# Designing a minibinder against PqqD

The target is coenzyme PQQ synthesis protein D (PqqD) from Bacillales.

Target sequence: MSTVAEQFVQSKGSLASNMDGEKVMMRVETGKYYNLGAIGGRIWDLLEQPQTVNQLVEALTQEYEIGMDECTAQVESFLKQLQSEQLVEAV

Starting binder sequence: SEEEKEAVREAFLLRKLRHFYDYTKKHGLSAKPQGMLAYEPKKDEELDRRMKEIDKEEEEVLEALN

Backbone model:
């Protein structure tokens, strides 16, 4: 049983590509398409490896002008959206 | 060869992704600043028709490889 903070990682079964700085994706099992935008695309790329919310927030606050509390809230909200679409999973 | 067929399948998936992207830009659909755009081609008749046309092209190419 793991004792580390909850981590999230990309689920398998999606094809993704960058188009004009935005991440577009298709989930093969459902035939649904997604545009994650630029920052969402960066979050998606970081999730190629398991990441905690805090790890995502650290990376994003180094790359963008955003406060720690606002970034945390937006990362948590975005991860909930990705989970609801089964694009990411907790490990 | 199965290698050639897999390359064809991947190429056509990328074509559908490009078409989706172009379609959303043509129709002014974009990700919200704090979220993502989720879209189902089967719930948009024009987009679904185009995706099915791309699928038919894929099937023809795959059959030519048999």
């Amino acid at each position: 049983m793991s004792t580390v903070a909850e981590q999230f990682v990309q689920s398998k079964g999606s094809l993704a590509s960058n188009m004009d700085g935005e991440k577009v994706m298709m989930r093969v099992e459902t035939g649904k398409y997604y545009n994650l935008g630029a920052i969402g695309g960066r979050i998606w790329d970081l999730l190629e490896q398991p990441q905690t919310v805090n790890q995502l927030v650290e990376a994003l606050t180094q790359e963008y002008e955003i406060g720690m509390d606002e970034c945390t809230a937006q990362v948590e909200s975005f991860l909930k959206q990705l989970q609801s679409e089964q694009l990411v999973e907790a490990v | 060869s199965e290698e050639e067929k897999e390359a064809v399948r991947e190429a056509f998936l990328l074509r559908k992704l490009r078409h989706f992207y172009d379609y959303t830009k043509k129709h002014g659909l974009s990700a919200k600043p704090q979220g993502m755009l989720a879209y189902e081609p089967k719930k948009d008749e024009e987009l679904d028709r185009r995706m099915k046309e791309i699928d038919k092209e894929e099937e023809e190419v795959l059959e030519a490889l048999n």

Nothing here is measured in a lab: all structures and all changes in binding are a model's predictions.

## The strand edge and the first helix

What does Y39D/E40L do, where the binder's strand runs into a loop? Predicted affinity is lower than for the starting design, which remains the baseline until a variant beats it. Binder Y39 makes a backbone hydrogen bond with target Y33, and binder E40 forms a salt bridge with target K32. D39 takes over the salt bridge, but the backbone bond goes and L40 finds no stable partner. Moving the charge may not make up for the lost strand pairing, though either swap could be responsible.

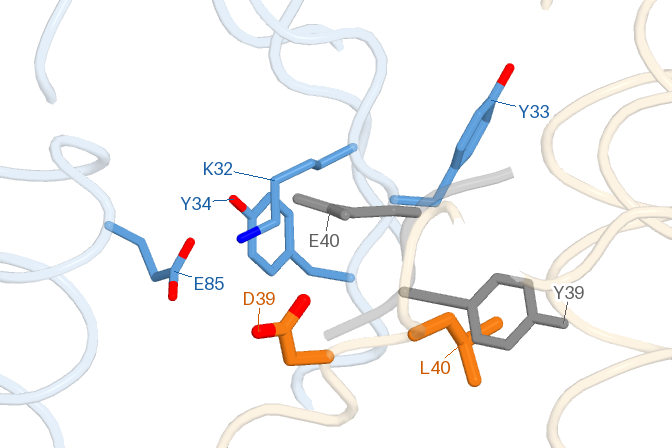
Y39D/E40L near target K32, Y33, Y34 and E85, with old side chains in gray, new ones in orange and target residues in blue. Dashes in these pictures mark polar contacts in a single prediction; the text follows the consensus of the predictions, so the two can differ.

How does F20G/E40W fare, in the binder's first helix and that same loop? Predicted affinity is far lower, and the model cannot place the binder reliably. In the baseline, F20 rests against target Y33 and Y34, while E40 pairs with target K32. Glycine removes an aromatic ring and tends to loosen helices, and tryptophan removes the negative charge. Both are plausible causes, but the new contacts are unknown.

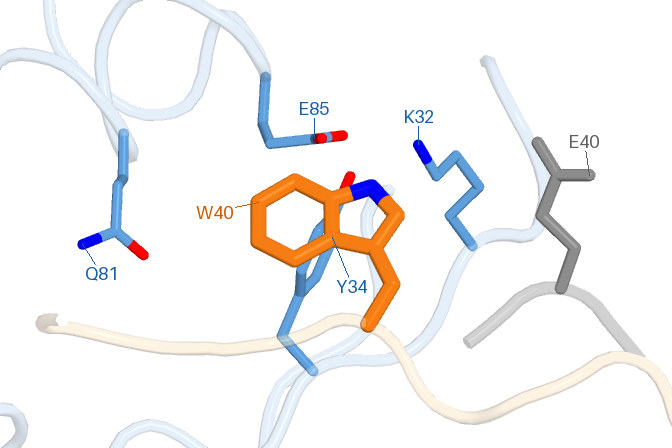
E40W, with the variant superimposed on the baseline's pose, near target K32, Y34, Q81 and E85.

Does L14I, in the binder's first helix, make a difference? Predicted affinity is about the same, so L14 stays. Leucine lies against target L15, whereas isoleucine only grazes target L15 and M19. Binder F20 also picks up target V24. The exact shape at position 14 seems to matter little between these similar side chains.

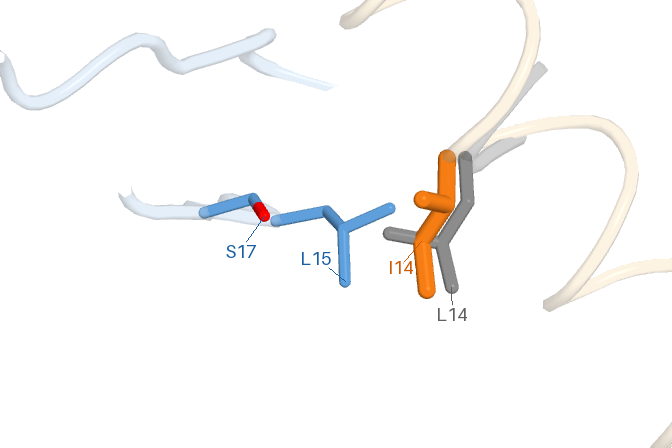
L14I beside target L15 and S17.

What about L13N, one residue earlier? Predicted affinity is higher, and this variant becomes the baseline. Asparagine touches target L15 and M26 just as leucine does, and binder L37 now rests against target N35. The local contacts do not explain the gain, but they suggest that this position can do without a hydrophobic side chain.

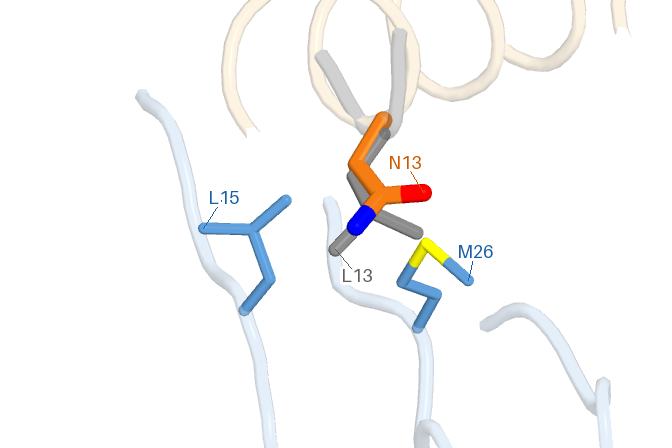
L13N beside target L15 and M26.

## The paired strand and its surroundings

What happens when Y39F removes a hydroxyl from the binder's strand? The variant has lower predicted affinity. The backbone hydrogen bond to target Y33 survives, although binder L37 no longer nestles against target N35. The hydroxyl has no evident partner on the target, so any benefit it brings is probably indirect.

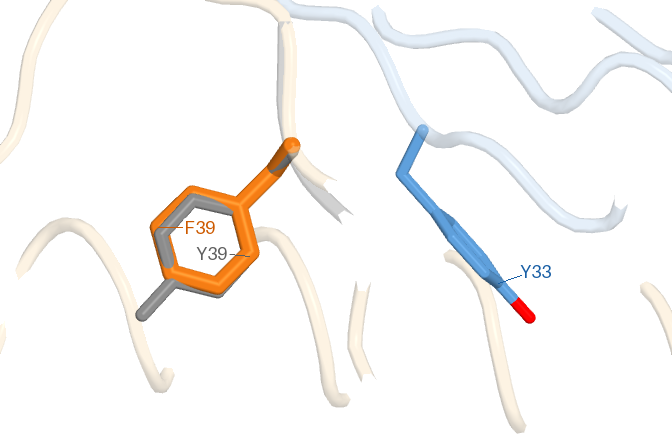
Y39F beside target Y33.

How does the loop swap E40L behave alone? It lowers predicted affinity. In this baseline, binder E40 lies against target K32, whereas leucine only brushes target Y33. Binder Q34 and M36 also lose their backbone hydrogen bonds to target Q81, and binder L17 loses target A16. An acidic side chain probably suits the neighboring lysine better than a hydrocarbon does.

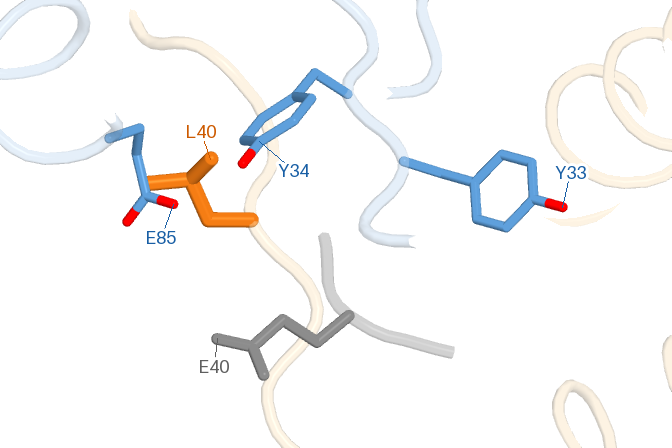
E40L, with the old binder superimposed on the new pose, near target Y33, Y34 and E85.

What follows from A38E/M51A, in the binder's strand and second helix? Predicted affinity comes out lower. E38 keeps alanine's contact with target Y34 and adds a salt bridge to target K32, but it also sits near the negative charge of target E85. A51 scarcely reaches target Y33, which methionine leans on. Among other shifts, binder M36 loses target F78. Repulsion, lost packing or both may outweigh the new salt bridge.

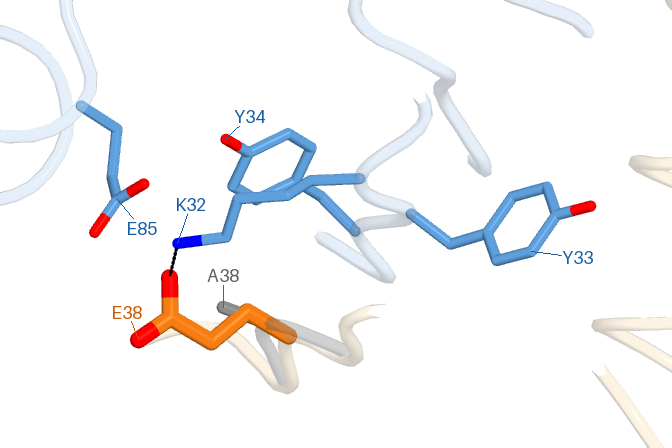
A38E among target K32, Y33, Y34 and E85.

What is the effect of L17A/L37I, in the binder's first helix and strand? The pair gives lower predicted affinity. Binder L17 fits into a largely hydrophobic patch of target L15, A16, V24, M25, M26 and Y33, and alanine only skims that surface. I37 keeps the backbone bond to target N35 but loses leucine's packing there. An underfilled patch is a likely cause, although neither swap is tested alone.

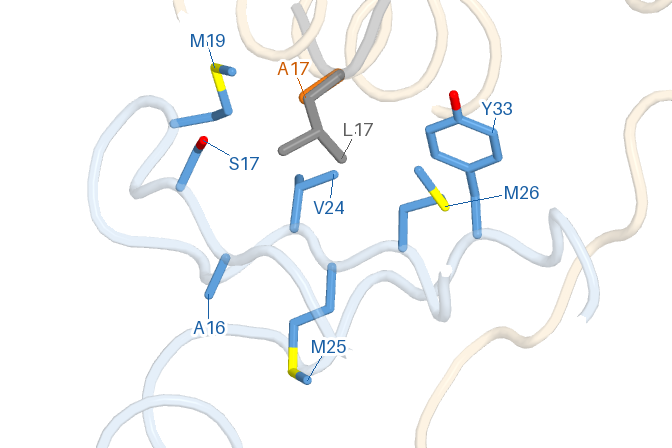
L17A facing target A16, S17, M19, V24, M25, M26 and Y33.

## The loop before the strand

What does A31V do in this binder loop? Predicted affinity is essentially unchanged, and the baseline keeps A31. Alanine lies at the fringe of target N35, L36 and G37, while valine makes firmer contact with N35 and G37. Meanwhile, binder M36 loses its backbone hydrogen bond to target Q81, which may cancel any benefit.

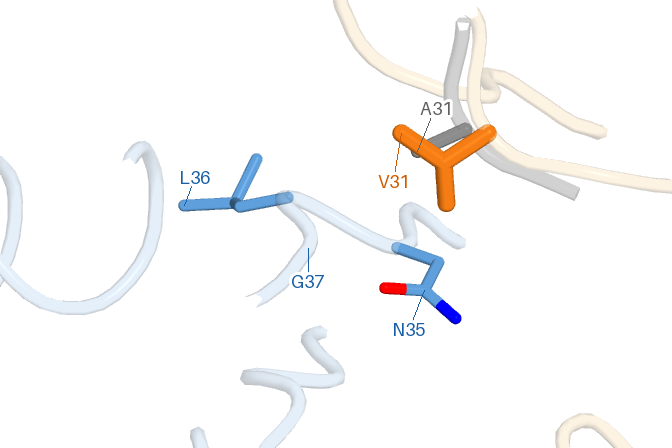
A31V beside target N35, L36 and G37.

How does G35W/A38W fare, with tryptophans in the binder's loop and strand? Predicted affinity is lower. G35 hardly meets the target, whereas W35 reaches target I39, I43, L60, I66, Q74, V75 and F78 and hydrogen-bonds to Q74. W38 touches target Y34, as alanine does. However, binder Q34 and M36 lose their backbone bonds to target Q81. The bulk may distort the loop, or the loop may need glycine's flexibility, so a larger contact area is no guarantee of a gain.

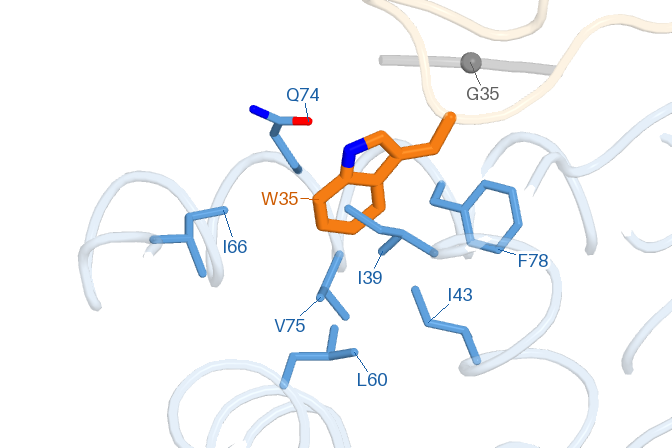
G35W among target I39, I43, L60, I66, Q74, V75 and F78.

## The first helix across the target's strands

What comes of L17F/L37V, in the binder's first helix and strand? This variant is lower in predicted affinity. F17 keeps all of leucine's partners and adds target S17, but binder N13 loses target M26, L14 loses target L15, and Y21 loses a hydrogen bond to the backbone of target M19. V37 retains the backbone bond to target N35 without leucine's packing. The ring may shift the helix, though the strand swap could also account for the result.

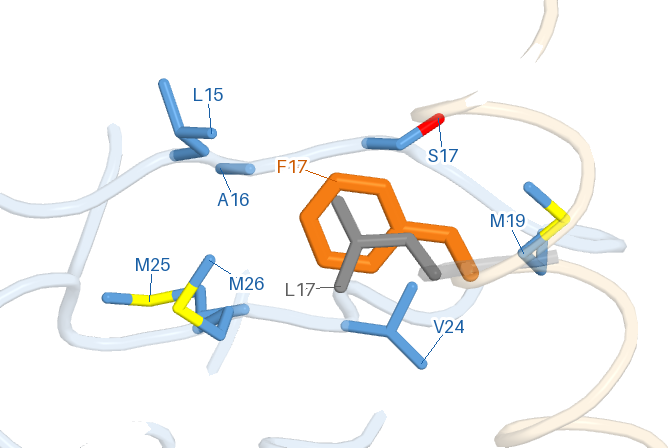
L17F facing target L15, A16, S17, M19, V24, M25 and M26.

Does R18F, at the next helix position, change anything? Predicted affinity stays about level, so R18 remains. Both side chains lie against target M19, suggesting that arginine's hydrocarbon stem serves as well as a ring. Elsewhere, binder F20 gains target V24, while M36 loses target E85 and L87.

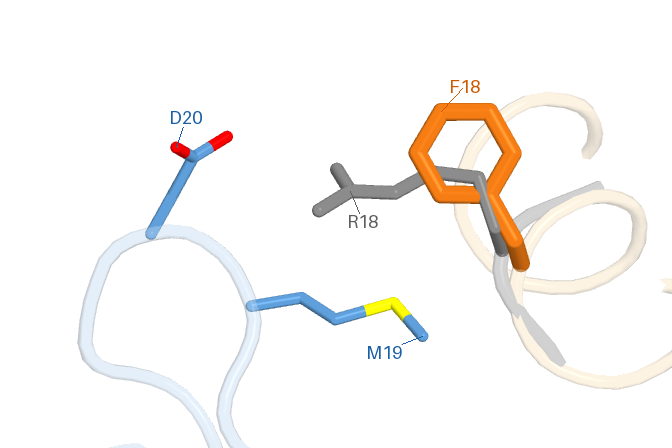
R18F beside target M19 and D20.

What does H19T/E60K do, with a swap in each binder helix? Predicted affinity is higher, and both swaps join N13 in the baseline. Neither position holds a lasting contact with the target, before or after. Binder F20 gains target V24, L14 loses target L15, and M36 loses target E85 and L87. These shifts do not explain the gain, which might come from the binder's own fold or charge.

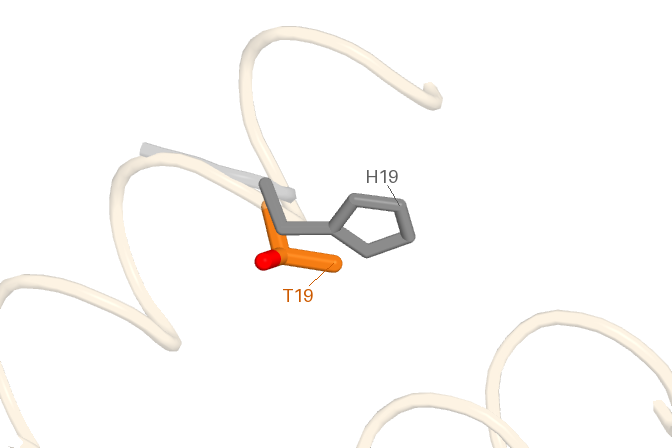
H19T, with no target residue near enough to be shown.

How does K25Q/L37H turn out, in the binder's first helix and strand? It makes predicted affinity far lower. Binder K25 forms a salt bridge with target E22, whereas neutral glutamine only grazes target E22 and N35. H37 keeps the backbone bond to target N35 but loses leucine's packing, and binder M36 regains target E85 and L87. The broken charge pair is a plausible cause, though its share cannot be separated from that of histidine.

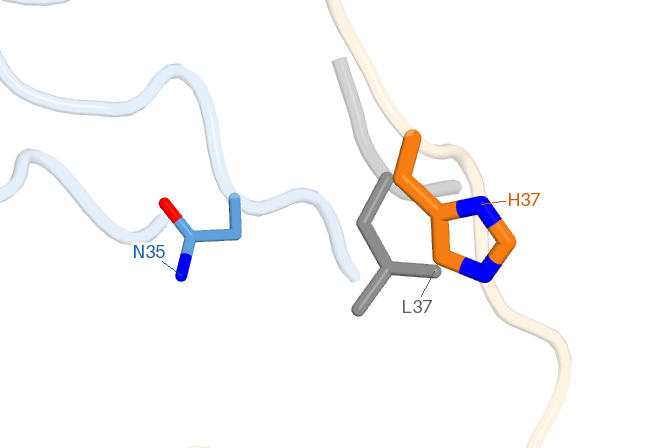
L37H beside target N35.

What about N13D/A31I, in the binder's first helix and the following loop? The result is lower predicted affinity. D13 retains asparagine's contacts with target L15 and M26, and I31 settles against target N35, which alanine hardly reaches. Binder L14 regains target L15 as F20 loses target V24. A full charge may be harder to accommodate beside hydrophobic residues than a neutral amide, but isoleucine could contribute too.

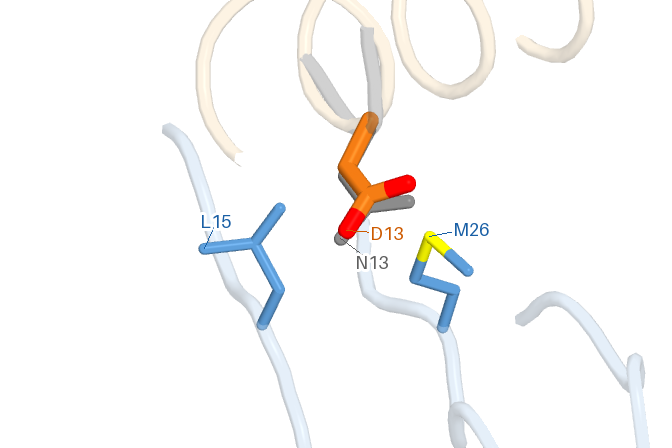
N13D beside target L15 and M26.

What is the effect of E10Y/R50Q, in the binder's first and second helices? Predicted affinity is higher, and both swaps enter the baseline. E10 has no regular partner on the target, whereas Y10 lies against target L15, and binder L14 returns to that residue too. Position 50 makes no lasting target contact in either form. Covering a leucine with an aromatic ring is a reasonable explanation, although Q50 may help indirectly.

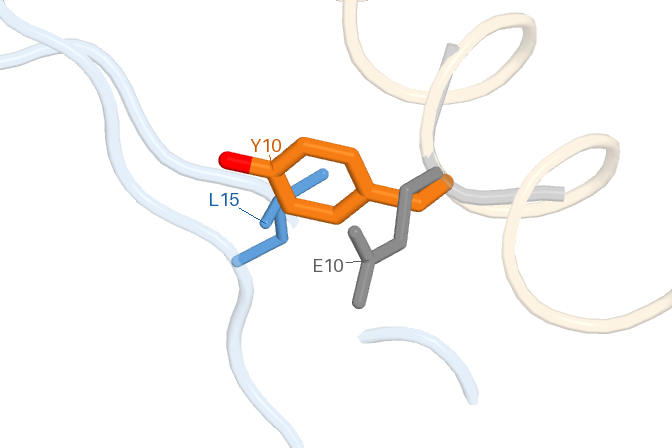
E10Y beside target L15.

What happens with L14Y/L17F, a turn apart on the binder's first helix? Predicted affinity is lower, so the baseline stands. Position 14 moves from target L15 to M19, and F17 adds target S17 to leucine's contacts. Binder R18 gains a salt bridge with target D20, but binder Y10, N13 and K16 lose target L15, M26 and Y33, respectively. As with the other F17 variant, added bulk may displace neighbors along the helix.

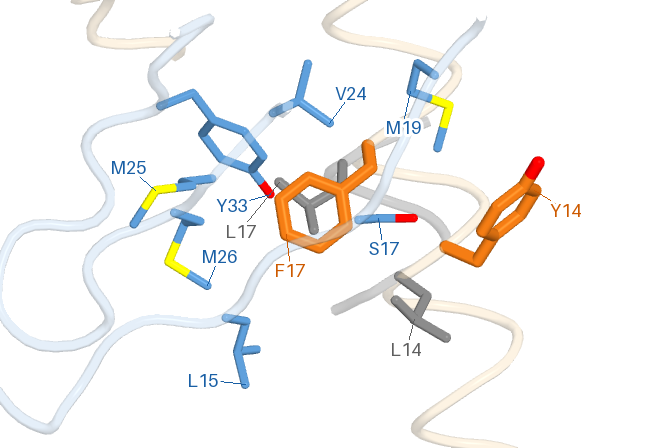
L14Y/L17F facing target L15, S17, M19, V24, M25, M26 and Y33.

## The whole interface

The best design in the series carries E10Y/L13N/H19T/R50Q/E60K, and its predicted affinity is far higher than that of the starting design. The model is confident in its interface.

Final binder sequence: SEEEKEAVRYAFNLRKLRTFYDYTKKHGLSAKPQGMLAYEPKKDEELDRQMKEIDKEEEKVLEALN

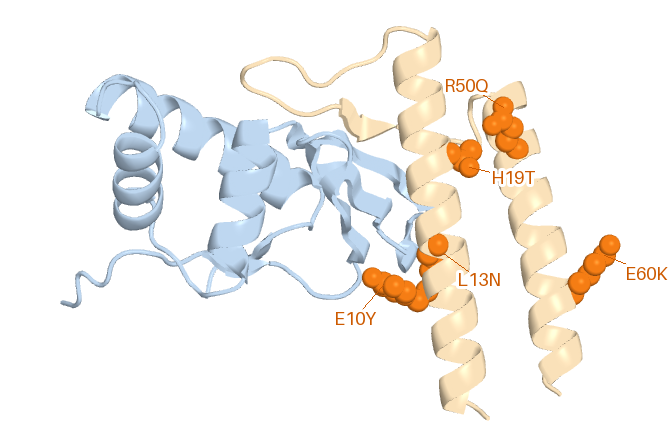
The final complex, with the target in pale blue, the binder in pale orange and side chains that differ from the start as orange spheres.

The predictions favor a binder helix that covers the hydrophobic face of PqqD's strands. Binder L17 sits at the center, and F20 lays a ring against target Y33 and Y34. At one end, neutral N13 is preferred to leucine, and Y10 covers target L15. At the other, binder Y21 hydrogen-bonds to target D20 and positively charged K25 pairs with target E22. Binder positions 14, 18 and 31 tolerate isoleucine, phenylalanine and valine, respectively. Binder T19, Q50 and K60 belong to favorable pairs of swaps without having stable target partners.

The predictions also favor a short strand whose backbone pairs with target N35 and Y33, with leucine at binder position 37, a small alanine at 38 and tyrosine at 39, followed by acidic E40 near target K32. Binder methionines supply further hydrophobic contact, M36 against target Y34, L36, F78 and L82, and M51 against target Y33.

The clearest swaps to avoid are Y39F and E40L, each of which lowers predicted affinity alone. Paired swaps give less certain warnings against shrinking or enlarging binder L17, stripping the side chain from F20, neutralizing K25, replacing L37, placing an acid at 13 or 38, and crowding 35 and 38 with large rings.